Interviewer: The target is glycine cleavage system H protein: MIFDFPKKFRFADSHEYACPEGDLVRIGISAFAVDQLGDIVFVDLPGIGTLLEQGISFGSVESVKAVEDMNAPIGGEVLQINESVLNSPEELQNDPHGEGWLLLVKPSDASQLDKLMSSEIYSEKVSSK

The starting minibinder is: MSEIEQQEILLRKIDAQIAALKELRERIDNPEIQRMIDRLERVRGMARGKHRGDKRFLHYLRLLVEETGDRIRELQ

Structure prediction before any mutation:
């Protein structure tokens, strides 16, 4: 199975991505993670104003067969959540790297992005397994 | 019936399913049983907290109760 991981994205070992957008960071989960879950029926996201810590669970993705916690790829304050995904989880299923984004965060420490994998390294990791 | 009332009915079914799974756990050595218990307990907490009365969560509860019920019947 071949996935296209945008070069601007940085990835956590737990399959969340962070995409810098100016002073903010857009967060979601990778197409690999979505593929492993199967049919997504519910997405649990934190509210606006929530403070995230890198590596700590911020929400979950639920399918009939499985639940996966999502861990924050970067710490910071949640400024926006994707209401469209909450209303229609299939958007996460169908376009996880685009319209299926989950959070927009103001990072507490932008250097935390340096601890994440490049798209090339992430691609090699998920393709070898 | 309101979403909250429908949700309460489903939560009572979940409580019964947890009890049934705990009885099965005493008789059957299958690690899936504990995973099912853990998921139901987690979902019950979500239903009593942040997602109380949420229509999307109610839909998920119905699917989970049906799948769990089917799996319990298969394990008996």
């Amino acid at each position: 199975m071949i996935f296209d991981f945008p070069k601007k994205f940085r990835f956590a070992d737990s399959h969340e991505y962070a995409c810098p957008e100016g002073d903010l960071v857009r967060i979601g989960i990778s197409a690999f993670a979505v593929d492993q879950l199967g049919d997504i029926v519910f997405v649990d996201l934190p509210g606006i104003g929530t403070l995230l810590e890198q590596g700590i669970s911020f929400g979950s993705v639920e399918s009939v067969k499985a639940v996966e916690d999502m861990n924050a790829p970067i710490g910071g304050e949640v400024l926006q959540i994707n209401e469209s995904v909450l209303n229609s989880p299939e958007e996460l299923q169908n376009d996880p790297h685009g319209e299926g984004w989950l959070l927009l965060v103001k990072p507490s420490d932008a250097s935390q992005l340096d601890k994440l994998m490049s798209s090339e390294i992430y691609s090699e990791k998920v393709s070898s397994k | 019936m309101s979403e909250i009332e429908q949700q309460e009915i489903l939560l009572r079914k979940i409580d019964a399913q947890i009890a049934a799974l705990k009885e099965l756990r005493e008789r059957i050595d299958n690690p899936e049983i504990q995973r099912m218990i853990d998921r139901l307990e987690r979902v019950r907490g979500m239903a009593r907290g942040k997602h109380r009365g949420d229509k999307r969560f109610l839909h998920y509860l119905r699917l989970l109760v049906e799948e769990t019920g089917d799996r319990i019947r298969e394990l008996q």

Designer: Every structure and change in binding here comes from a computed prediction, not a measurement.

Interviewer: The first step is Glu67Tyr, in binder helix 3. The starting design has no reliable pose, so the glutamate's contacts are unknown. Would this be a gain or a loss for binding?

Designer: A large predicted gain, and this becomes the parent sequence. Tyr67 rests against target Val64 and Lys65, where its ring probably covers nonpolar surface that glutamate suits poorly.

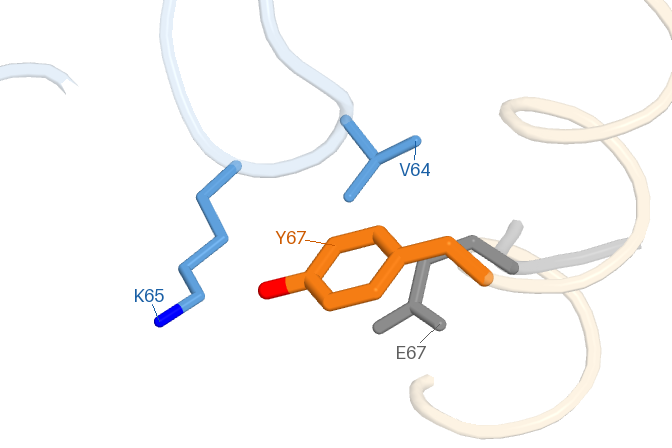
Glu67Tyr beside target Val64 and Lys65, with the old side chain gray, the new one orange and target residues blue. These views use one predicted model apiece and draw its polar contacts as dashes; a bond that most other predictions lack is treated as absent in the text.

Interviewer: In helix 2, Arg39 hydrogen-bonds to the target backbone from Ser63 to Ala66 and touches Val64 and Ala66. Does Arg39His strengthen or weaken the complex?

Designer: It strengthens the modelled complex and is kept. His39 lies against target Val64, Ala66 and Val67, while binder Arg42, Met46 and Tyr60 gain contacts. The shorter side chain may let its neighbours settle closer.

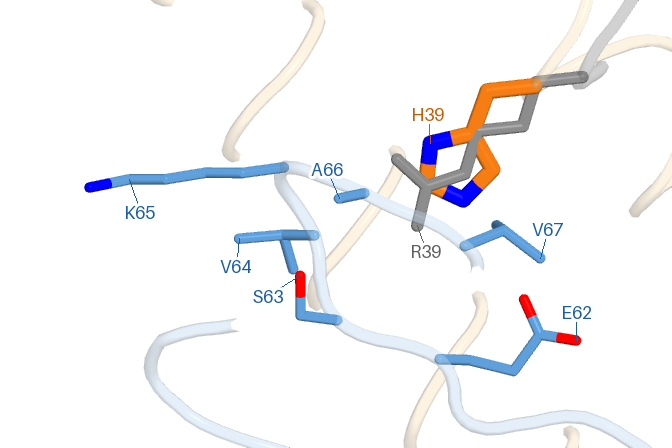
Arg39His with target residues Glu62 through Val67.

Interviewer: Phe57, in helix 3, leans on target Phe42. Might Phe57Met bind more poorly?

Designer: No, it is expected to bind better, and it carries forward. Met57 still meets target Phe42, now joined by binder Met46, and His39 hydrogen-bonds to the backbone of target Ser63. A flexible chain perhaps fits more easily.

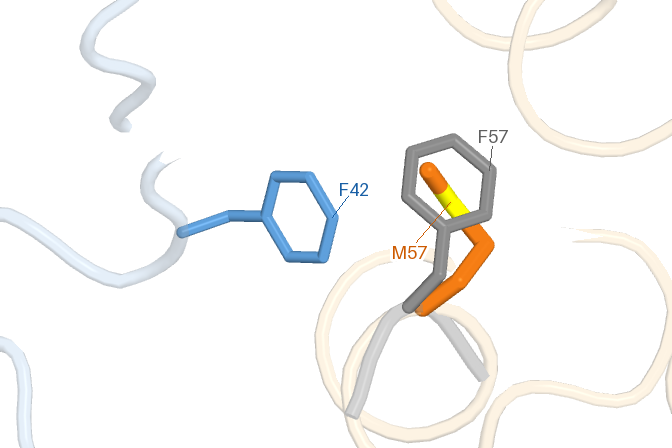
Phe57Met beside target Phe42.

Interviewer: Gly45, in helix 2, has no lasting target contact. Does Gly45Glu bind more tightly than the parent sequence?

Designer: No, predicted binding is essentially unchanged, so glycine stays. The glutamate finds no steady partner either.

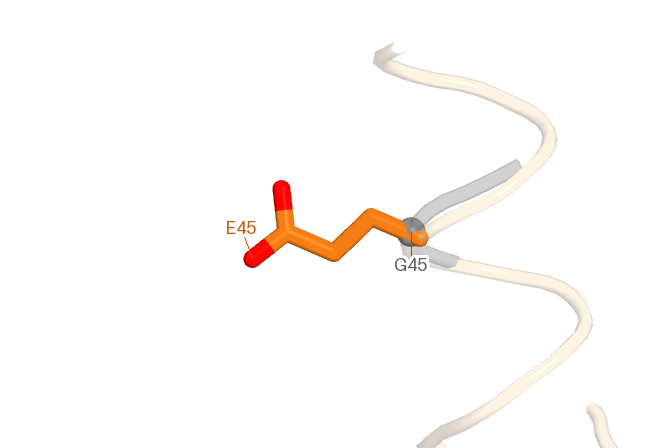
Gly45Glu, with no target residue near enough to draw.

Interviewer: Leu64, in helix 3, touches target Val64. Is the effect of Leu64Pro on affinity positive, negative or null?

Designer: Strongly negative in the prediction, so leucine stays. The binder no longer docks convincingly, probably because proline disrupts the helix that also carries Tyr67.

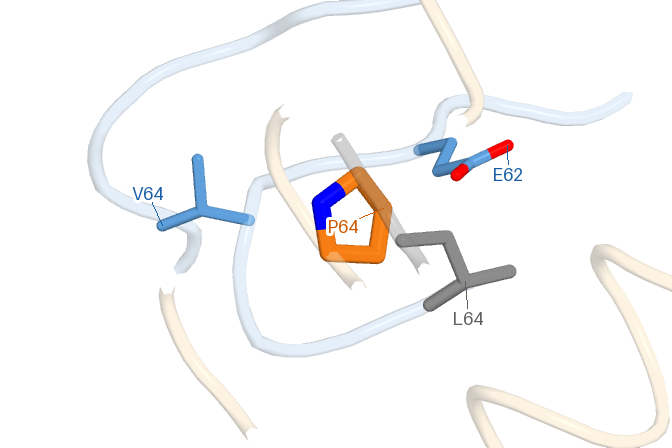
Leu64Pro near target Glu62 and Val64.

Interviewer: Arg42, in helix 2, forms salt bridges with target Glu62 and Asp69 and touches Val67. Does Arg42Asp bind more tightly or more loosely?

Designer: More loosely, as modelled, and it is dropped. Asp42 only grazes target Val67, and binder Met46 loses target Phe42 and Asp44. The nearby acidic residues likely repel the new negative charge.

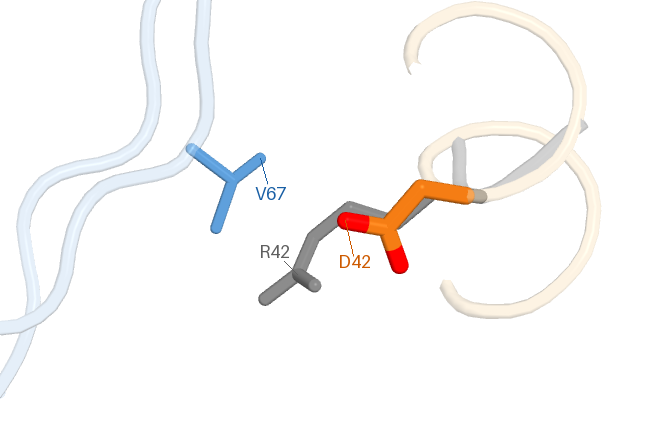
Arg42Asp near target Val67, with the old binder overlaid on the new pose.

Interviewer: Met46, in helix 2, lies against target Phe42, Asp44 and Glu62. Would Met46His be a gain or a loss?

Designer: A predicted loss, so the parent sequence stands. His46 touches and hydrogen-bonds to target Glu62 alone, and binder Arg42 loses its salt bridge there. The new bond may not repay the lost contacts.

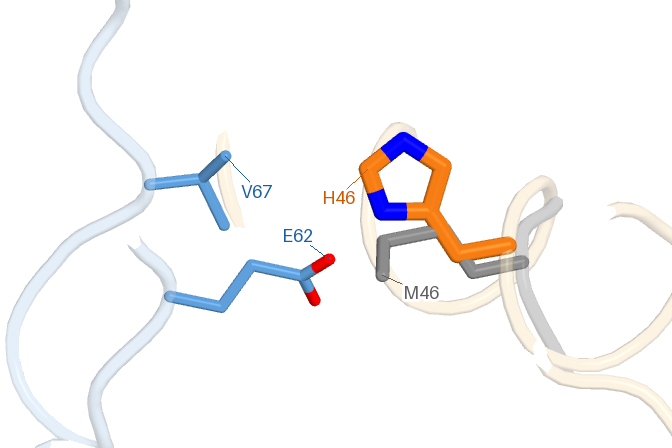
Met46His near target Glu62 and Val67, with the old binder overlaid on the new pose.

Interviewer: His51, in a binder loop, touches target Phe42 and hydrogen-bonds to Asp44. Does His51Arg strengthen or weaken the complex?

Designer: It greatly weakens the modelled complex and is set aside. Arg51 still touches target Phe42 but pairs with Glu62 instead of Asp44, while binder Arg42 loses its bridge to Glu62. The long side chain may unsettle its neighbours.

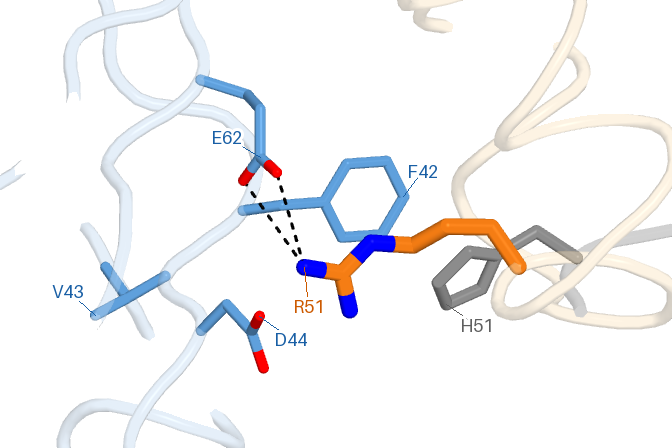
His51Arg near target Phe42, Asp44 and Glu62, with the old binder overlaid on the new pose.

Interviewer: Binder His39 bonds to the backbone of target Ser63 and touches Val64, Ala66 and Val67. Might the reversal, His39Arg, bind more poorly?

Designer: Yes, poorer binding is expected, so histidine stays. Arg39 bonds to the backbone of target Ser63 and Val64, but binder Tyr60 loses Ser63 and Met46 loses Glu62. Arginine again seems to make its bonds at its neighbours' expense.

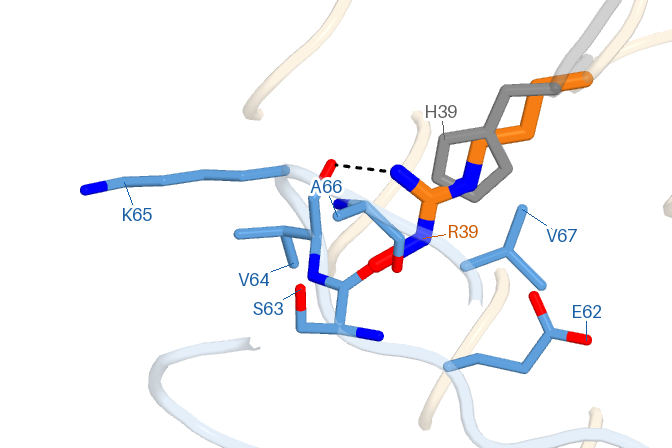
His39Arg with target residues Glu62 through Val67.

Interviewer: Arg42Pro removes the binder side chain that meets target Glu62, Val67 and Asp69. Does this variant bind more tightly?

Designer: No, computed binding is about the same, and arginine stays. Pro42 makes no steady contact, so the salt bridges look dispensable, which suggests that aspartate's problem is its charge. The contacts don't explain why this helix tolerates proline.

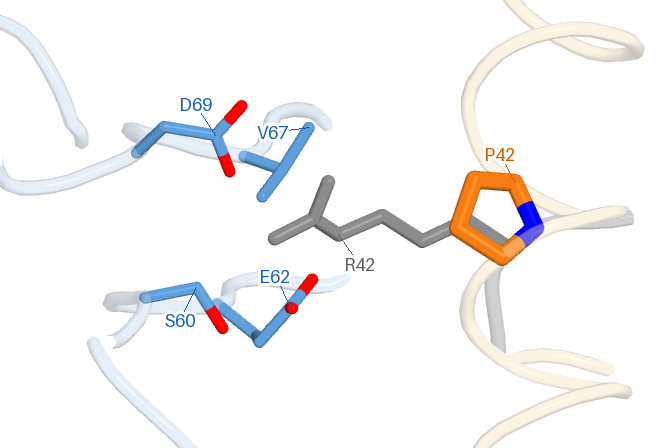
Arg42Pro near target Ser60, Glu62, Val67 and Asp69.

Interviewer: Binder Tyr67 rests on target Val64 and Lys65. Is the effect of Tyr67Leu positive, negative or null?

Designer: Sharply negative for predicted affinity, so tyrosine remains. No reliable pose emerges. Since leucine and glutamate both fare badly, the site probably favors a broad ring over hydrophobicity alone.

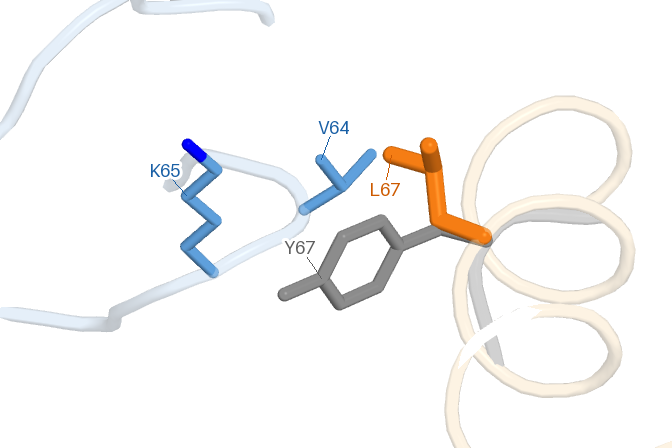
Tyr67Leu near target Val64 and Lys65, with the variant overlaid on the earlier pose.

Interviewer: His51Tyr changes the binder loop residue that meets target Phe42 and Asp44. Is binding tighter or looser than with the parent sequence?

Designer: Tighter, by prediction, and the substitution is kept. Tyr51 preserves the contact with target Phe42 and the hydrogen bond to Asp44, and now also packs against Asp44. The larger ring seems to fill the site better, although binder Met46 loses some packing.

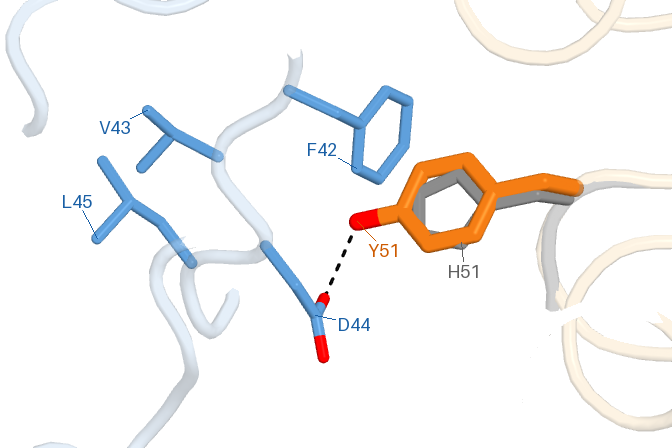
His51Tyr with target residues Phe42 through Leu45.

Interviewer: Binder Met46 now only brushes target Asp44 and Glu62. Would Met46Lys be a gain or a loss?

Designer: A predicted gain, and it joins the parent sequence. Lys46 forms salt bridges with both acids and hydrogen-bonds to target Ser60. A positive charge between them apparently outweighs the loss of binder Arg42's bridge to Glu62.

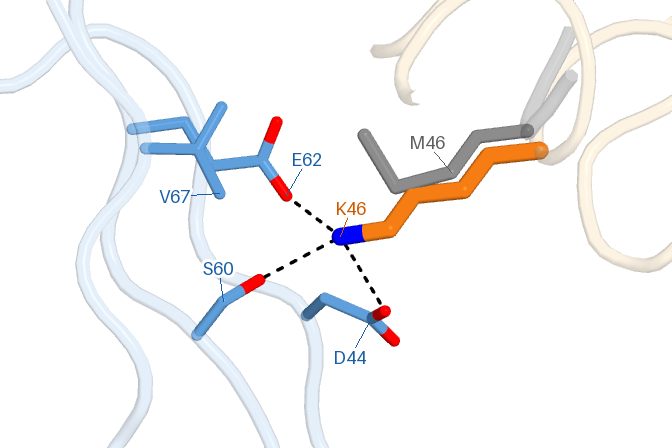
Met46Lys near target Asp44, Ser60, Glu62 and Val67.

Interviewer: Binder Tyr51 sits against target Phe42 and Asp44, hydrogen-bonding to the latter. Does Tyr51Arg strengthen or weaken the complex?

Designer: It weakens the predicted complex severely, so tyrosine stays. Arg51 touches target Phe42 and forms salt bridges with Asp44 and Glu62, yet binder Lys50, Arg56 and Tyr60 each lose an existing hydrogen bond. Arginine may crowd acids that Lys46 already serves.

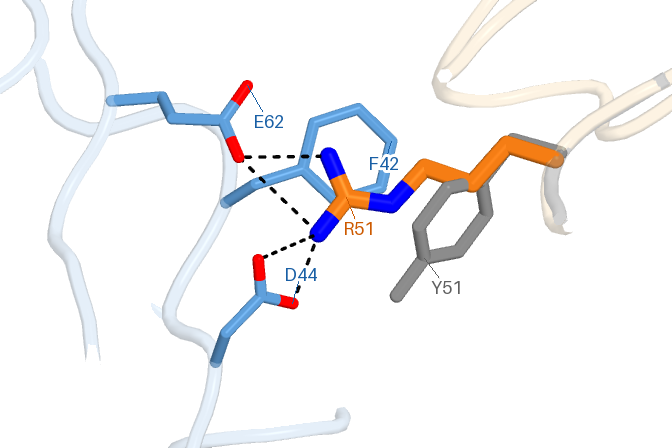
Tyr51Arg near target Phe42, Asp44 and Glu62, with the old binder overlaid on the new pose.

Interviewer: Arg56, in helix 3, touches target Phe42, Leu86 and Asn87, with a hydrogen bond to Asn87. Might Arg56Pro bind more poorly?

Designer: No, similar binding is expected, and the parent sequence is unchanged. Pro56 retains only target Phe42, so the other contacts probably add little. Proline may be tolerated because it sits early in the helix.

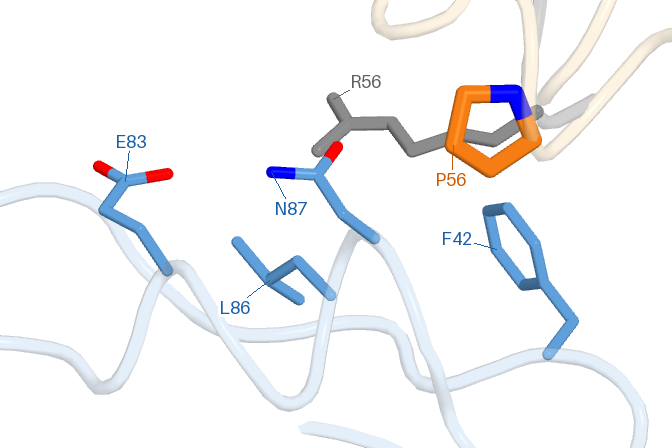
Arg56Pro near target Phe42, Glu83, Leu86 and Asn87.

Interviewer: Gln6, in helix 1, makes no consistent target contact. Does Gln6Glu bind more tightly?

Designer: No, predicted binding is much the same, and glutamine stays. Glu6 likewise lies away from the target.

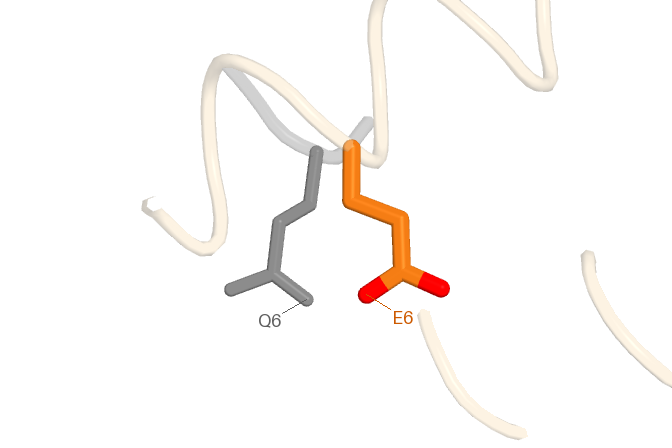
Gln6Glu, with no target residue near enough to draw.

Interviewer: Which design ranks best overall?

Designer: The one carrying Arg39His, Met46Lys, His51Tyr, Phe57Met and Glu67Tyr. It has a confidently modelled interface and is predicted to bind far better than the start.

Its sequence is: MSEIEQQEILLRKIDAQIAALKELRERIDNPEIQRMIDHLERVRGKARGKYRGDKRMLHYLRLLVEYTGDRIRELQ

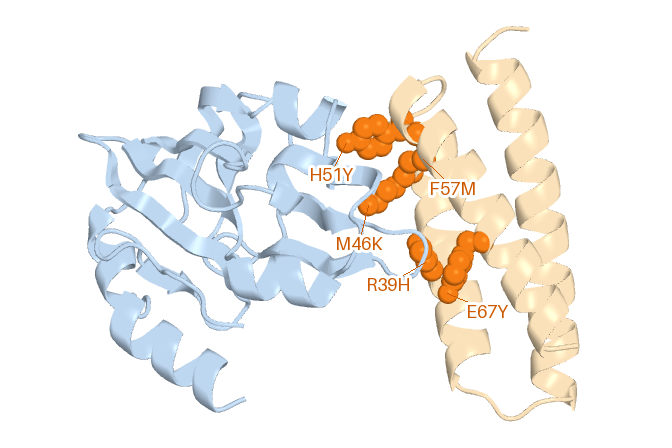
The final complex, with the target pale blue, the binder pale orange and side chains that differ from the start as orange spheres.

Interviewer: What does this target want from a binder?

Designer: The predictions favor rings against the target's Ser63 to Ala66 loop: tyrosine at binder position 67 and histidine at 39, with Leu64 alongside. Around target Phe42, they favor flexible methionine at 57 and tyrosine at 51, which also hydrogen-bonds to Asp44. The target's acidic Asp44 and Glu62 suit lysine at 46. Binder Lys50, Tyr60 and Leu63 also line the interface, though no substitution tests them.

The predictions disfavor arginine at 39 or 51, aspartate at 42, histidine at 46, proline at 64, and leucine or glutamate at 67. Glutamate at 6 or 45 and proline at 42 or 56 make little difference. A new salt bridge or hydrogen bond is best judged together with what the neighbouring residues lose.